# Side-chain changes in a minibinder against an acyl-CoA dehydrogenase

The target, an acyl-CoA dehydrogenase from Enterobacterales: MKKIVLTLLLASSFTMAHAGEYVKRNGALSLLTGNGTAEFSINASHGNASGVCNMEGIAESVGAGTGQRNRWAFSDSSSACVAVISELKDGSVNVMTRSCENYCGVSAAGSMDGRYKKK

The starting minibinder, 79 residues long: QSSFKMSLSDFESLAKAAKSENGPELLPLILPDLAPLASLDEIYEAFREEGRANGASEEEIEEGVAKMAAAYEEYEAEQ

Predicted complex (target, then binder):
């Protein structure tokens, strides 16, 4: 009767991650969310041969505003580039960027912004 | 006057952004999105109310409001 239950001590610290793929006209967004962060990847253009934007990073959770389920803010460590990624209550995701031209071909600036719908 | 009430989480996020290196770039994206039906003055007053409720000094609160207002004024000039 002295046998100890030893198998219960391997605590599996399991962080639930949520992955999503989202699209808009001429753009795609990937999110991997959990633990107060969102890993994101954005590829977008203005729909011509003028270039593309490609940006990846880790955004930190911020307080969700009216009509939002979640909101994350990205601040680049090597530039003035910032982004706000907002998951809306309908499941779509809005992206706003500022000073992120370094991630874009010259004519593609601004193309990452907008509303992405879940694929 | 203002019906907008700021959560502690919102206050902490704005205060953190106001202190950050890229705060001037980031704050204008966060502020209008936080409460689309509120004016900026209503948001600033809600920030003051929540700051006081959580023991922030008047000096720290007003510095945060000043940084938010200055960041937004610069952003507006770019539009």

The site is a sheet surface bordered by loops. The target's Ala73, Val82, Val84 and Met96 form a nonpolar patch, flanked by Arg71 and Arg98, with the loop from Val62 to Gln68 alongside. Binder helix 2 lies across the strands, helix 1 meets the loop, and helix 4 reaches Arg98.

All structures here are computed models, and every outcome is a prediction from them, not a measurement. Each trial changes only the binder and is compared with the working design, the best one up to that point.

## Trial 1: Met68→Leu

The binder's Met68, in helix 4, has no stable contact with the target. Leucine here gives a predicted loss, and the starting design stays. The variant cannot be placed reliably on the target. The contacts do not explain this, though the change might disturb the binder's own packing.

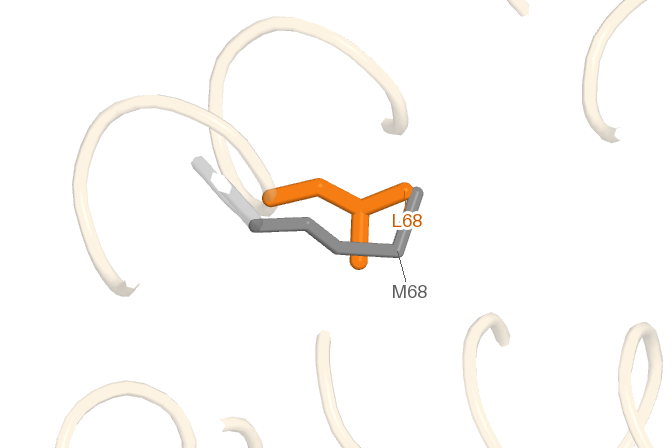
Met68→Leu, with the old side chain gray and the new one orange; target residues, blue in these close-ups, are too distant to appear here. Only one of the repeated predictions is pictured each time, with dashes for its possible hydrogen bonds; the text counts only contacts that most of the models share.

## Trial 2: Glu25→Arg + Ile30→Tyr

Both positions are in helix 2. Glu25 forms a salt bridge with the target's Arg98, hydrogen-bonds to Ser99 and lies against Ala80 and Val82. Ile30 rests on the target's Val84, its backbone bonded to Arg71.

Predicted binding is essentially unchanged, and neither change is kept. The pose shifts: Arg25 bonds to the target's Ala80 backbone but brings like charge near Arg98, while Tyr30 spreads over Val62, Ala73 and Val84. The binder's Asp10 gains a salt bridge to Arg71, and its Asn22 loses hydrogen bonds. Gains and losses may cancel.

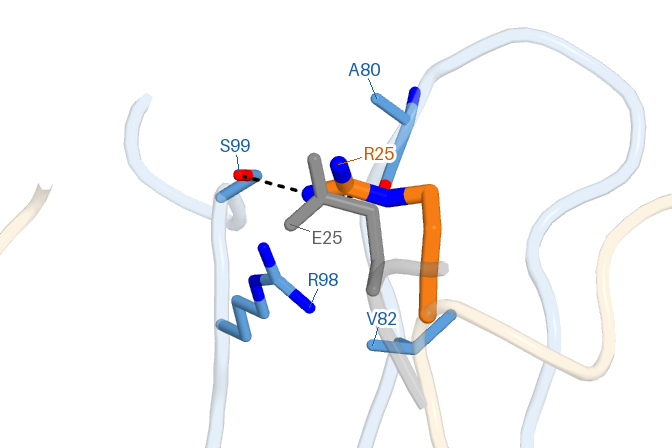
Glu25→Arg beside the target's Ala80, Val82, Arg98 and Ser99.

## Trial 3: Ile30→Leu

Ile30, the binder residue over the target's Val84, now changes alone. The result is a large predicted gain, and the variant becomes the working design.

Leu30 keeps both the Val84 contact and the backbone bond to Arg71, so no new partner accounts for the gain. Leucine lacks isoleucine's β-branch and may sit more comfortably in the helix or fit the surface better.

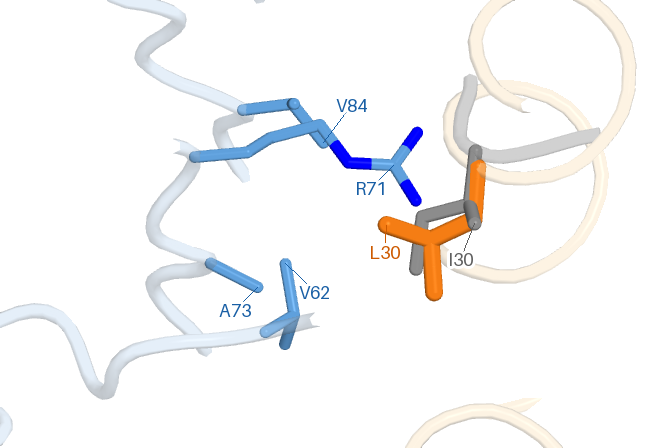
Ile30→Leu near the target's Val62, Arg71, Ala73 and Val84.

## Trial 4: Asn22→Ser + Leu30→Ala

Asn22, in helix 2, hydrogen-bonds to the target's Ser75 and the backbone of Asp76 and Ser79, and touches Ala80 and Val82. Leu30 covers the target's Val84.

The pair ranks far lower and is dropped. The model finds no convincing binding position. Shortening both side chains probably removes polar anchoring and nonpolar cover together, but their shares cannot be separated.

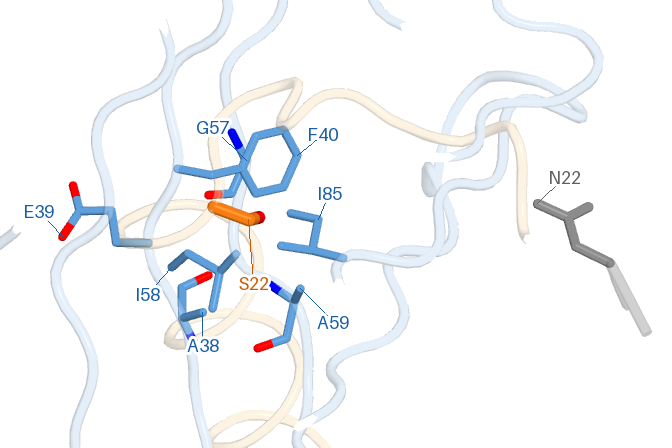
Asn22→Ser, with the variant laid onto the earlier design's pose and target residues including Phe40, Ile58 and Ile85 drawn.

## Trial 5: Ser13→Thr

In the working design, Ser13 of helix 1 leans against the target's Val62. Threonine comes out behind in the prediction and is not kept.

Thr13 still touches Val62 but adds no contact, and the binder's Leu30 loses its backbone bond to Arg71. In this setting, the extra methyl may nudge the helices out of their preferred seating.

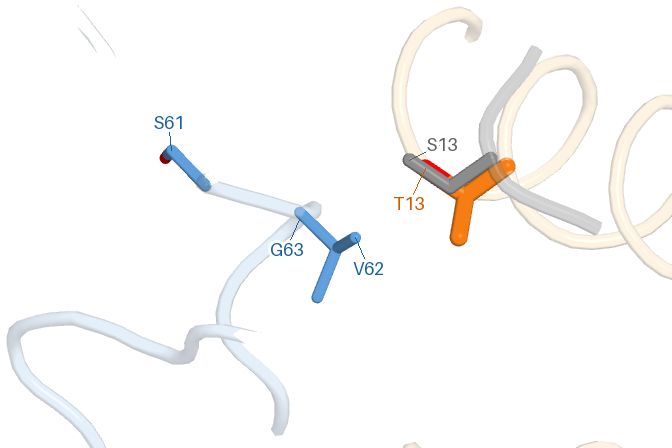
Ser13→Thr next to the target's Ser61, Val62 and Gly63.

## Trial 6: Asp10→Pro + Glu78→Phe

Asp10, in helix 1, only grazes the target's Gly63 and Ala64. Glu78, in helix 4, forms a salt bridge with the target's Arg98.

Predicted binding is sharply reduced, so the working design stands. No dependable pose emerges. Proline lacks the amide hydrogen that helps hold a helix together, and phenylalanine cannot make a salt bridge; either could be responsible.

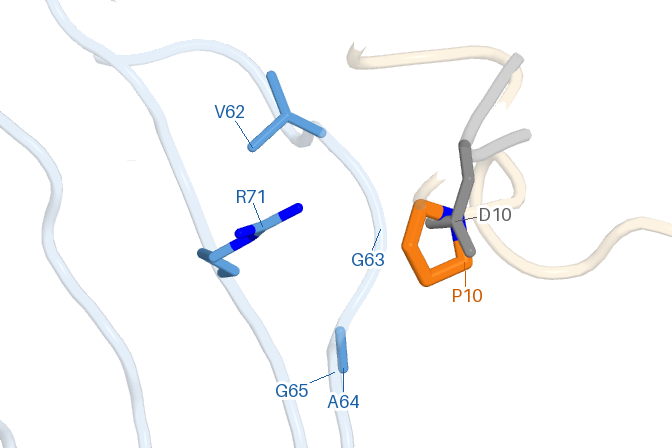
Asp10→Pro by the target's Val62–Gly65 stretch and Arg71.

## Trial 7: Ser13→Thr + Glu25→Arg + Pro32→Lys

Ser13 touches the target's Val62, Glu25 pairs with its Arg98, and Pro32, in helix 2, has no lasting target contact. Together the changes give a predicted gain, and all three enter the working design.

Thr13 now hydrogen-bonds to the target's Val62 backbone. Arg25 bonds to the Ala80 backbone and Ser99 and lies along Arg98 despite the like charge, while Lys32 just brushes Met96. The binder's Ser9, Asp10 and Leu29 gain contacts with Ala64, Arg71 and Val82 respectively, as Asn22 loses its hydrogen bonds. Removing proline may relax helix 2, but no single change can be credited.

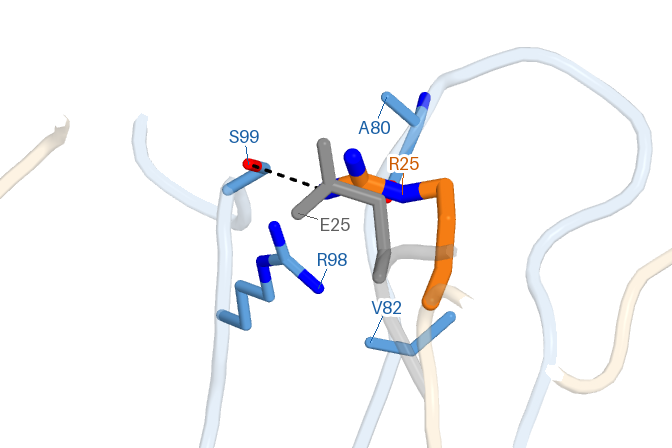
Glu25→Arg among the target's Ala80, Val82, Arg98 and Ser99.

## Trial 8: Lys32→Leu

The binder's Lys32 makes only glancing contact with the target's Met96. With leucine, the design ranks about level, and lysine stays.

Leu32 is just as peripheral, although the binder's Glu78 picks up a hydrogen bond to the target's Ser99. Position 32 seems too exposed for a nonpolar side chain to add much.

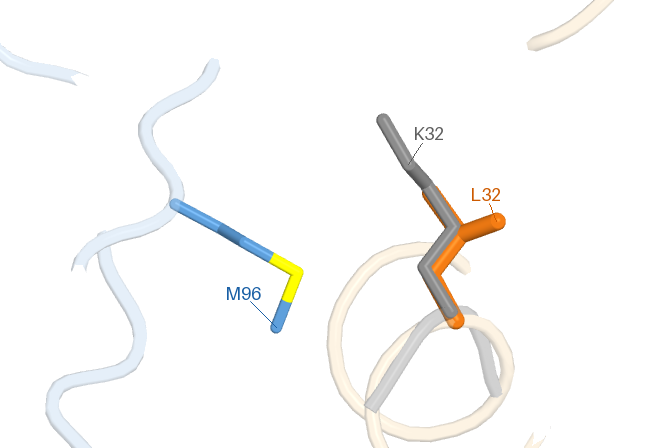
Lys32→Leu near the target's Met96.

## Trial 9: Leu26→Lys + Glu78→Gln

Leu26, in helix 2, covers the target's Ala73 and Val82, while Glu78 pairs with its Arg98. A large predicted loss follows, and both changes are discarded.

Lys26 retains Val82 but leaves Ala73, and Gln78 offers Arg98 only a neutral hydrogen bond. Placing a charge on the nonpolar patch and giving up a salt bridge are both plausible costs.

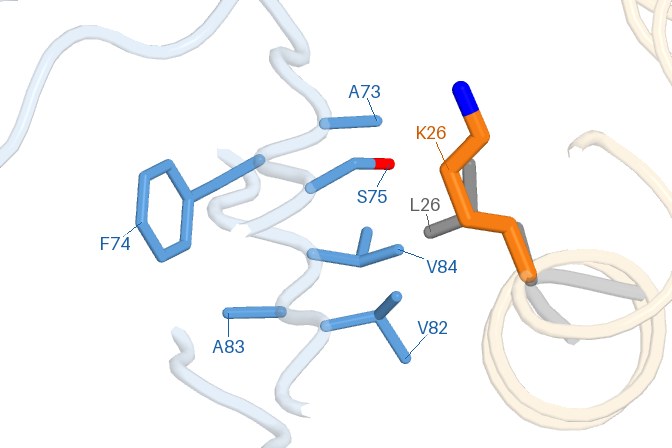
Leu26→Lys over the target's strands, including Ala73, Val82 and Val84.

## Trial 10: Asp33→Leu

Asp33, in helix 2, forms a salt bridge with the target's Arg71, hydrogen-bonds to Gln68 and Ser86, and touches Met96. The leucine variant ranks lower and is set aside.

Of those contacts, Leu33 keeps only Met96. The binder's Thr13 gains a bond to Arg71, apparently without compensating. This polar corner seems to need the carboxylate that leucine, though similar in shape, lacks.

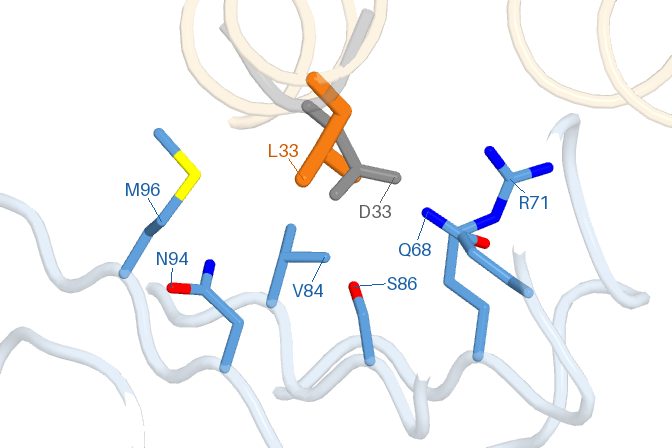
Asp33→Leu among the target's Gln68, Arg71, Ser86 and Met96.

## Trial 11: Ser7→Glu + Asp33→Lys

Ser7, in a binder loop, skims the target's Thr66, and Asp33 ties together its Gln68, Arg71 and Ser86. This variant comes out far behind in the prediction, leaving the working design as it is.

Glu7 settles against Thr66. Lys33 bonds to the Thr66 backbone and touches Gln68, but the links from this position to Arg71, Ser86 and Met96 disappear. Reversing the charge beside Arg71 is a likely cost, consistent with trial 10, although Glu7 may contribute.

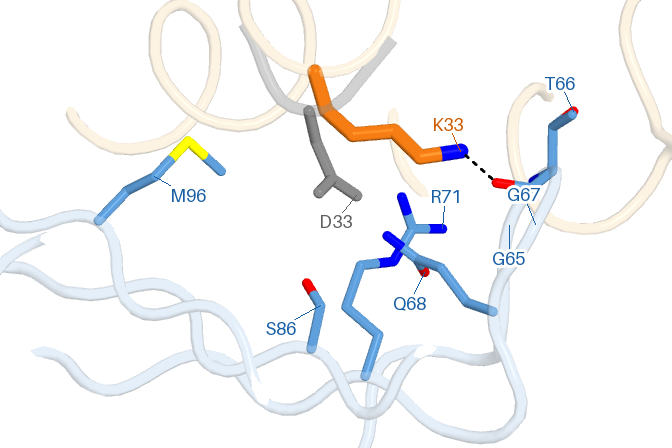
Asp33→Lys near the target's Thr66, Gln68, Arg71, Ser86 and Met96.

## Trial 12: Glu78→Asp

The binder's Glu78 makes its salt bridge to the target's Arg98 from helix 4. Shortening it to aspartate makes no clear difference to predicted binding, and glutamate is retained.

Asp78 forms the same bridge, suggesting that the flexible arginine can accommodate either length.

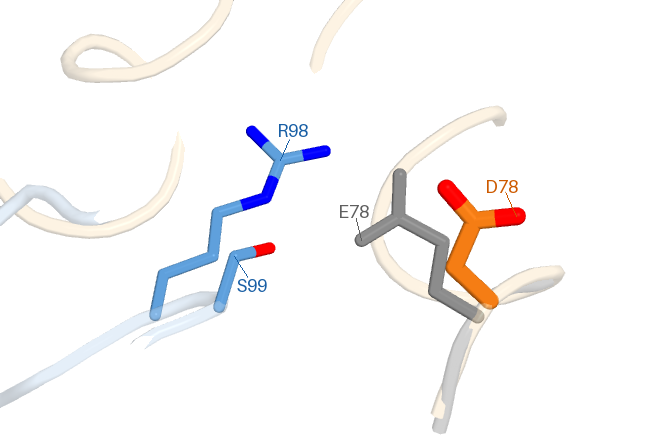
Glu78→Asp beside the target's Arg98 and Ser99.

## Trial 13: Ser9→Lys + Leu37→Ala + Tyr75→Ala

Ser9, in helix 1, bonds to the target's Ala64 backbone. Leu37, in helix 2, rests against its Thr66, and Tyr75, in helix 4, against its Arg98. The combination ranks much lower and is not adopted.

Lys9 touches Gly63 in place of the hydrogen bond, Ala37 loses Thr66, and Ala75 hardly reaches Arg98. The binder's Arg25 also stops leaning on Arg98. Both edges of the interface appear to loosen, with no way to single out one change.

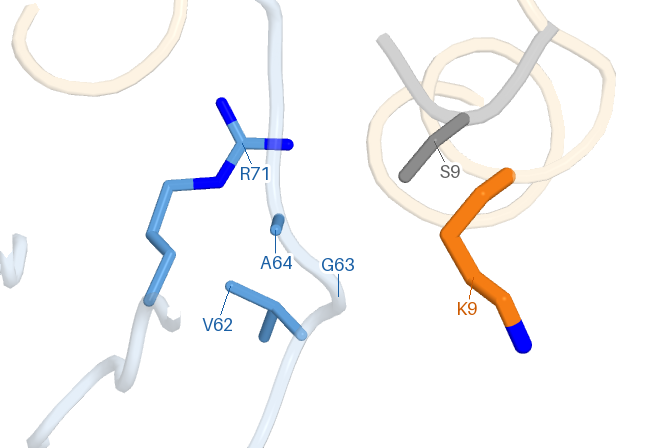
Ser9→Lys by the target's Val62, Gly63, Ala64 and Arg71.

## Trial 14: Leu26→Glu + Tyr75→Glu

Leu26 lies on the target's Ala73 and Val82, and Tyr75 flanks its Arg98. Predicted binding is greatly reduced, and neither glutamate is carried forward.

Glu26 keeps Ala73 and bonds to the target's Ser75 but loses Val82. Glu75 touches Arg98 without forming a salt bridge, and the binder's Arg25 moves toward the target's Asp76 and Ser79. Together with trial 9, this suggests that position 26 dislikes either charge, though both trials include a second change.

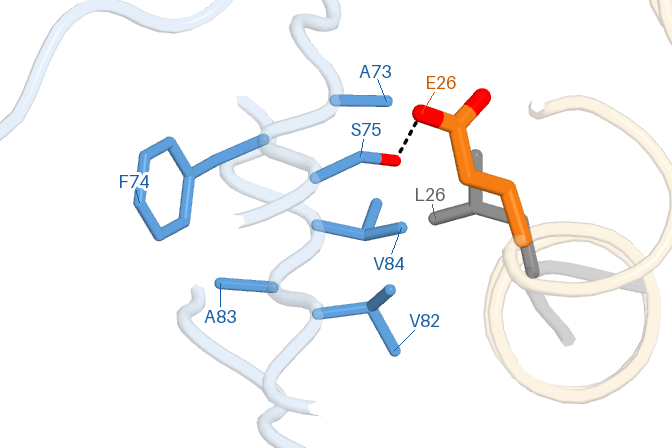
Leu26→Glu near the target's Ala73, Ser75, Val82 and Val84.

## Trial 15: Phe4→Tyr + Leu30→Tyr

Phe4, in a binder loop, has no persistent target contact, and Leu30 sits on the target's Val84. The pair comes out ahead in the prediction and becomes the working design.

Tyr4 remains off the interface, while Tyr30 spans the target's Val84 and Val62. The binder's Thr13 gains a bond to Arg71, and its Arg25 settles against Ala80. A ring bridging strand and loop is the likelier explanation, but Tyr4 is not tested separately, and Tyr30 brings no net gain in the setting of trial 2.

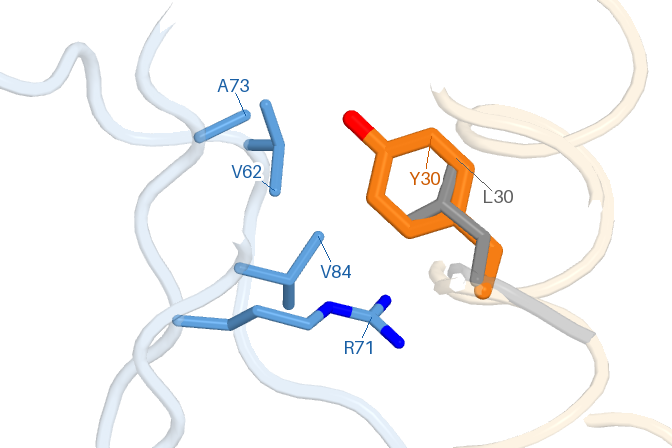
Leu30→Tyr among the target's Val62, Arg71, Ala73 and Val84.

## Trial 16: Thr13→Ser

Thr13 now nestles against the target's Val62 and hydrogen-bonds to its backbone and to Arg71. Returning to serine gives a predicted loss, so threonine stays.

Ser13 keeps the hydrogen bonds but loses the nonpolar contact with Val62, and the binder's Leu29 loses touch with Thr97. The methyl appears useful here. Since trial 5 favors serine, its value probably depends on how the surrounding changes seat helix 1.

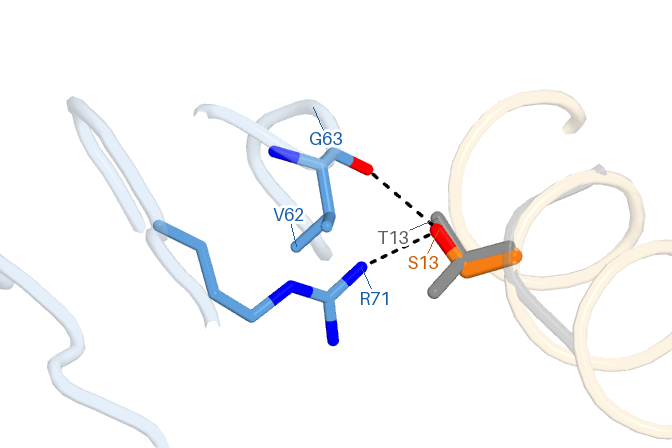
Thr13→Ser beside the target's Val62, Gly63 and Arg71.

## Trial 17: Asp10→Ala + Thr13→Ser + Glu78→Ser

Asp10 by now touches the target's Gly65, hydrogen-bonds to Thr66 and forms a salt bridge with Arg71. Thr13 engages the target's Val62 and Arg71, and Glu78 its Arg98. The variant ranks far lower and is not kept.

Ala10 and Ser78 make only faint contacts, and Ser13 bonds to the target's Gly63 backbone instead. Serine at 13 is already unfavorable in this design, and losing salt bridges to both arginines probably deepens the loss.

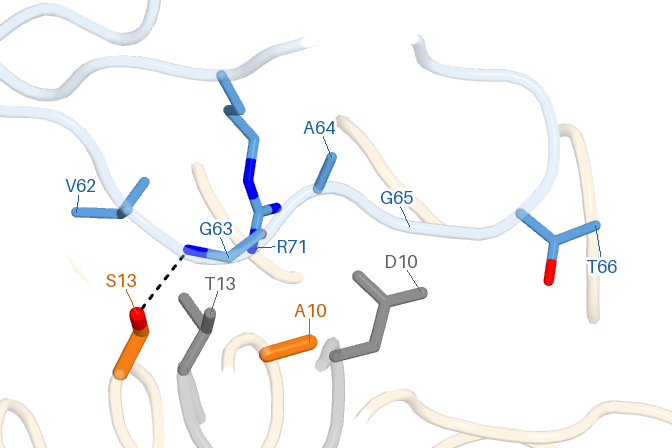
Asp10→Ala + Thr13→Ser along the target's Val62–Thr66 loop and Arg71.

## The final design and what the target wants

The best design overall comes from trial 15: QSSYKMSLSDFETLAKAAKSENGPRLLPLYLKDLAPLASLDEIYEAFREEGRANGASEEEIEEGVAKMAAAYEEYEAEQ

It carries Phe4→Tyr + Ser13→Thr + Glu25→Arg + Ile30→Tyr + Pro32→Lys, ranks far above the start in predicted binding, and has a confidently modeled interface.

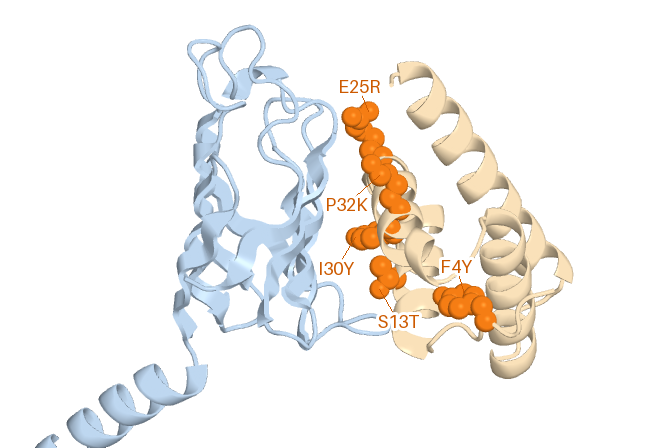
The final complex, with the target pale blue, the binder pale orange and side chains that differ from the start shown as orange spheres.

The predictions favor a nonpolar center on binder helix 2. Leu26 covers the target's Ala73 and Val82, and Leu29, never varied, spans Val82 to Val84 and Met96 to Arg98. Position 30 does best with leucine or, in the final setting, a tyrosine that also reaches Val62.

Around that center, they favor acids facing the target's arginines: Asp33 and Asp10 at Arg71, and Glu or Asp at binder position 78 for Arg98. Asp33 has the most direct support. The binder's Ser9, Thr13 and Leu37 hold the target's loop, with threonine preferred only in the later setting, and its Tyr75 shields Arg98. Binder position 25 accommodates arginine despite the nearby like charge, and position 32 accepts lysine or leucine.

The predictions argue against a nonpolar or positive residue at binder position 33. Less certainly, because the changes come in combination, they disfavor charge at 26, proline at 10, losing the acid at 78, and trimming 30, 37 or 75 to alanine. Even a conservative swap away from the interface, such as the binder's Met68→Leu, can carry a predicted cost.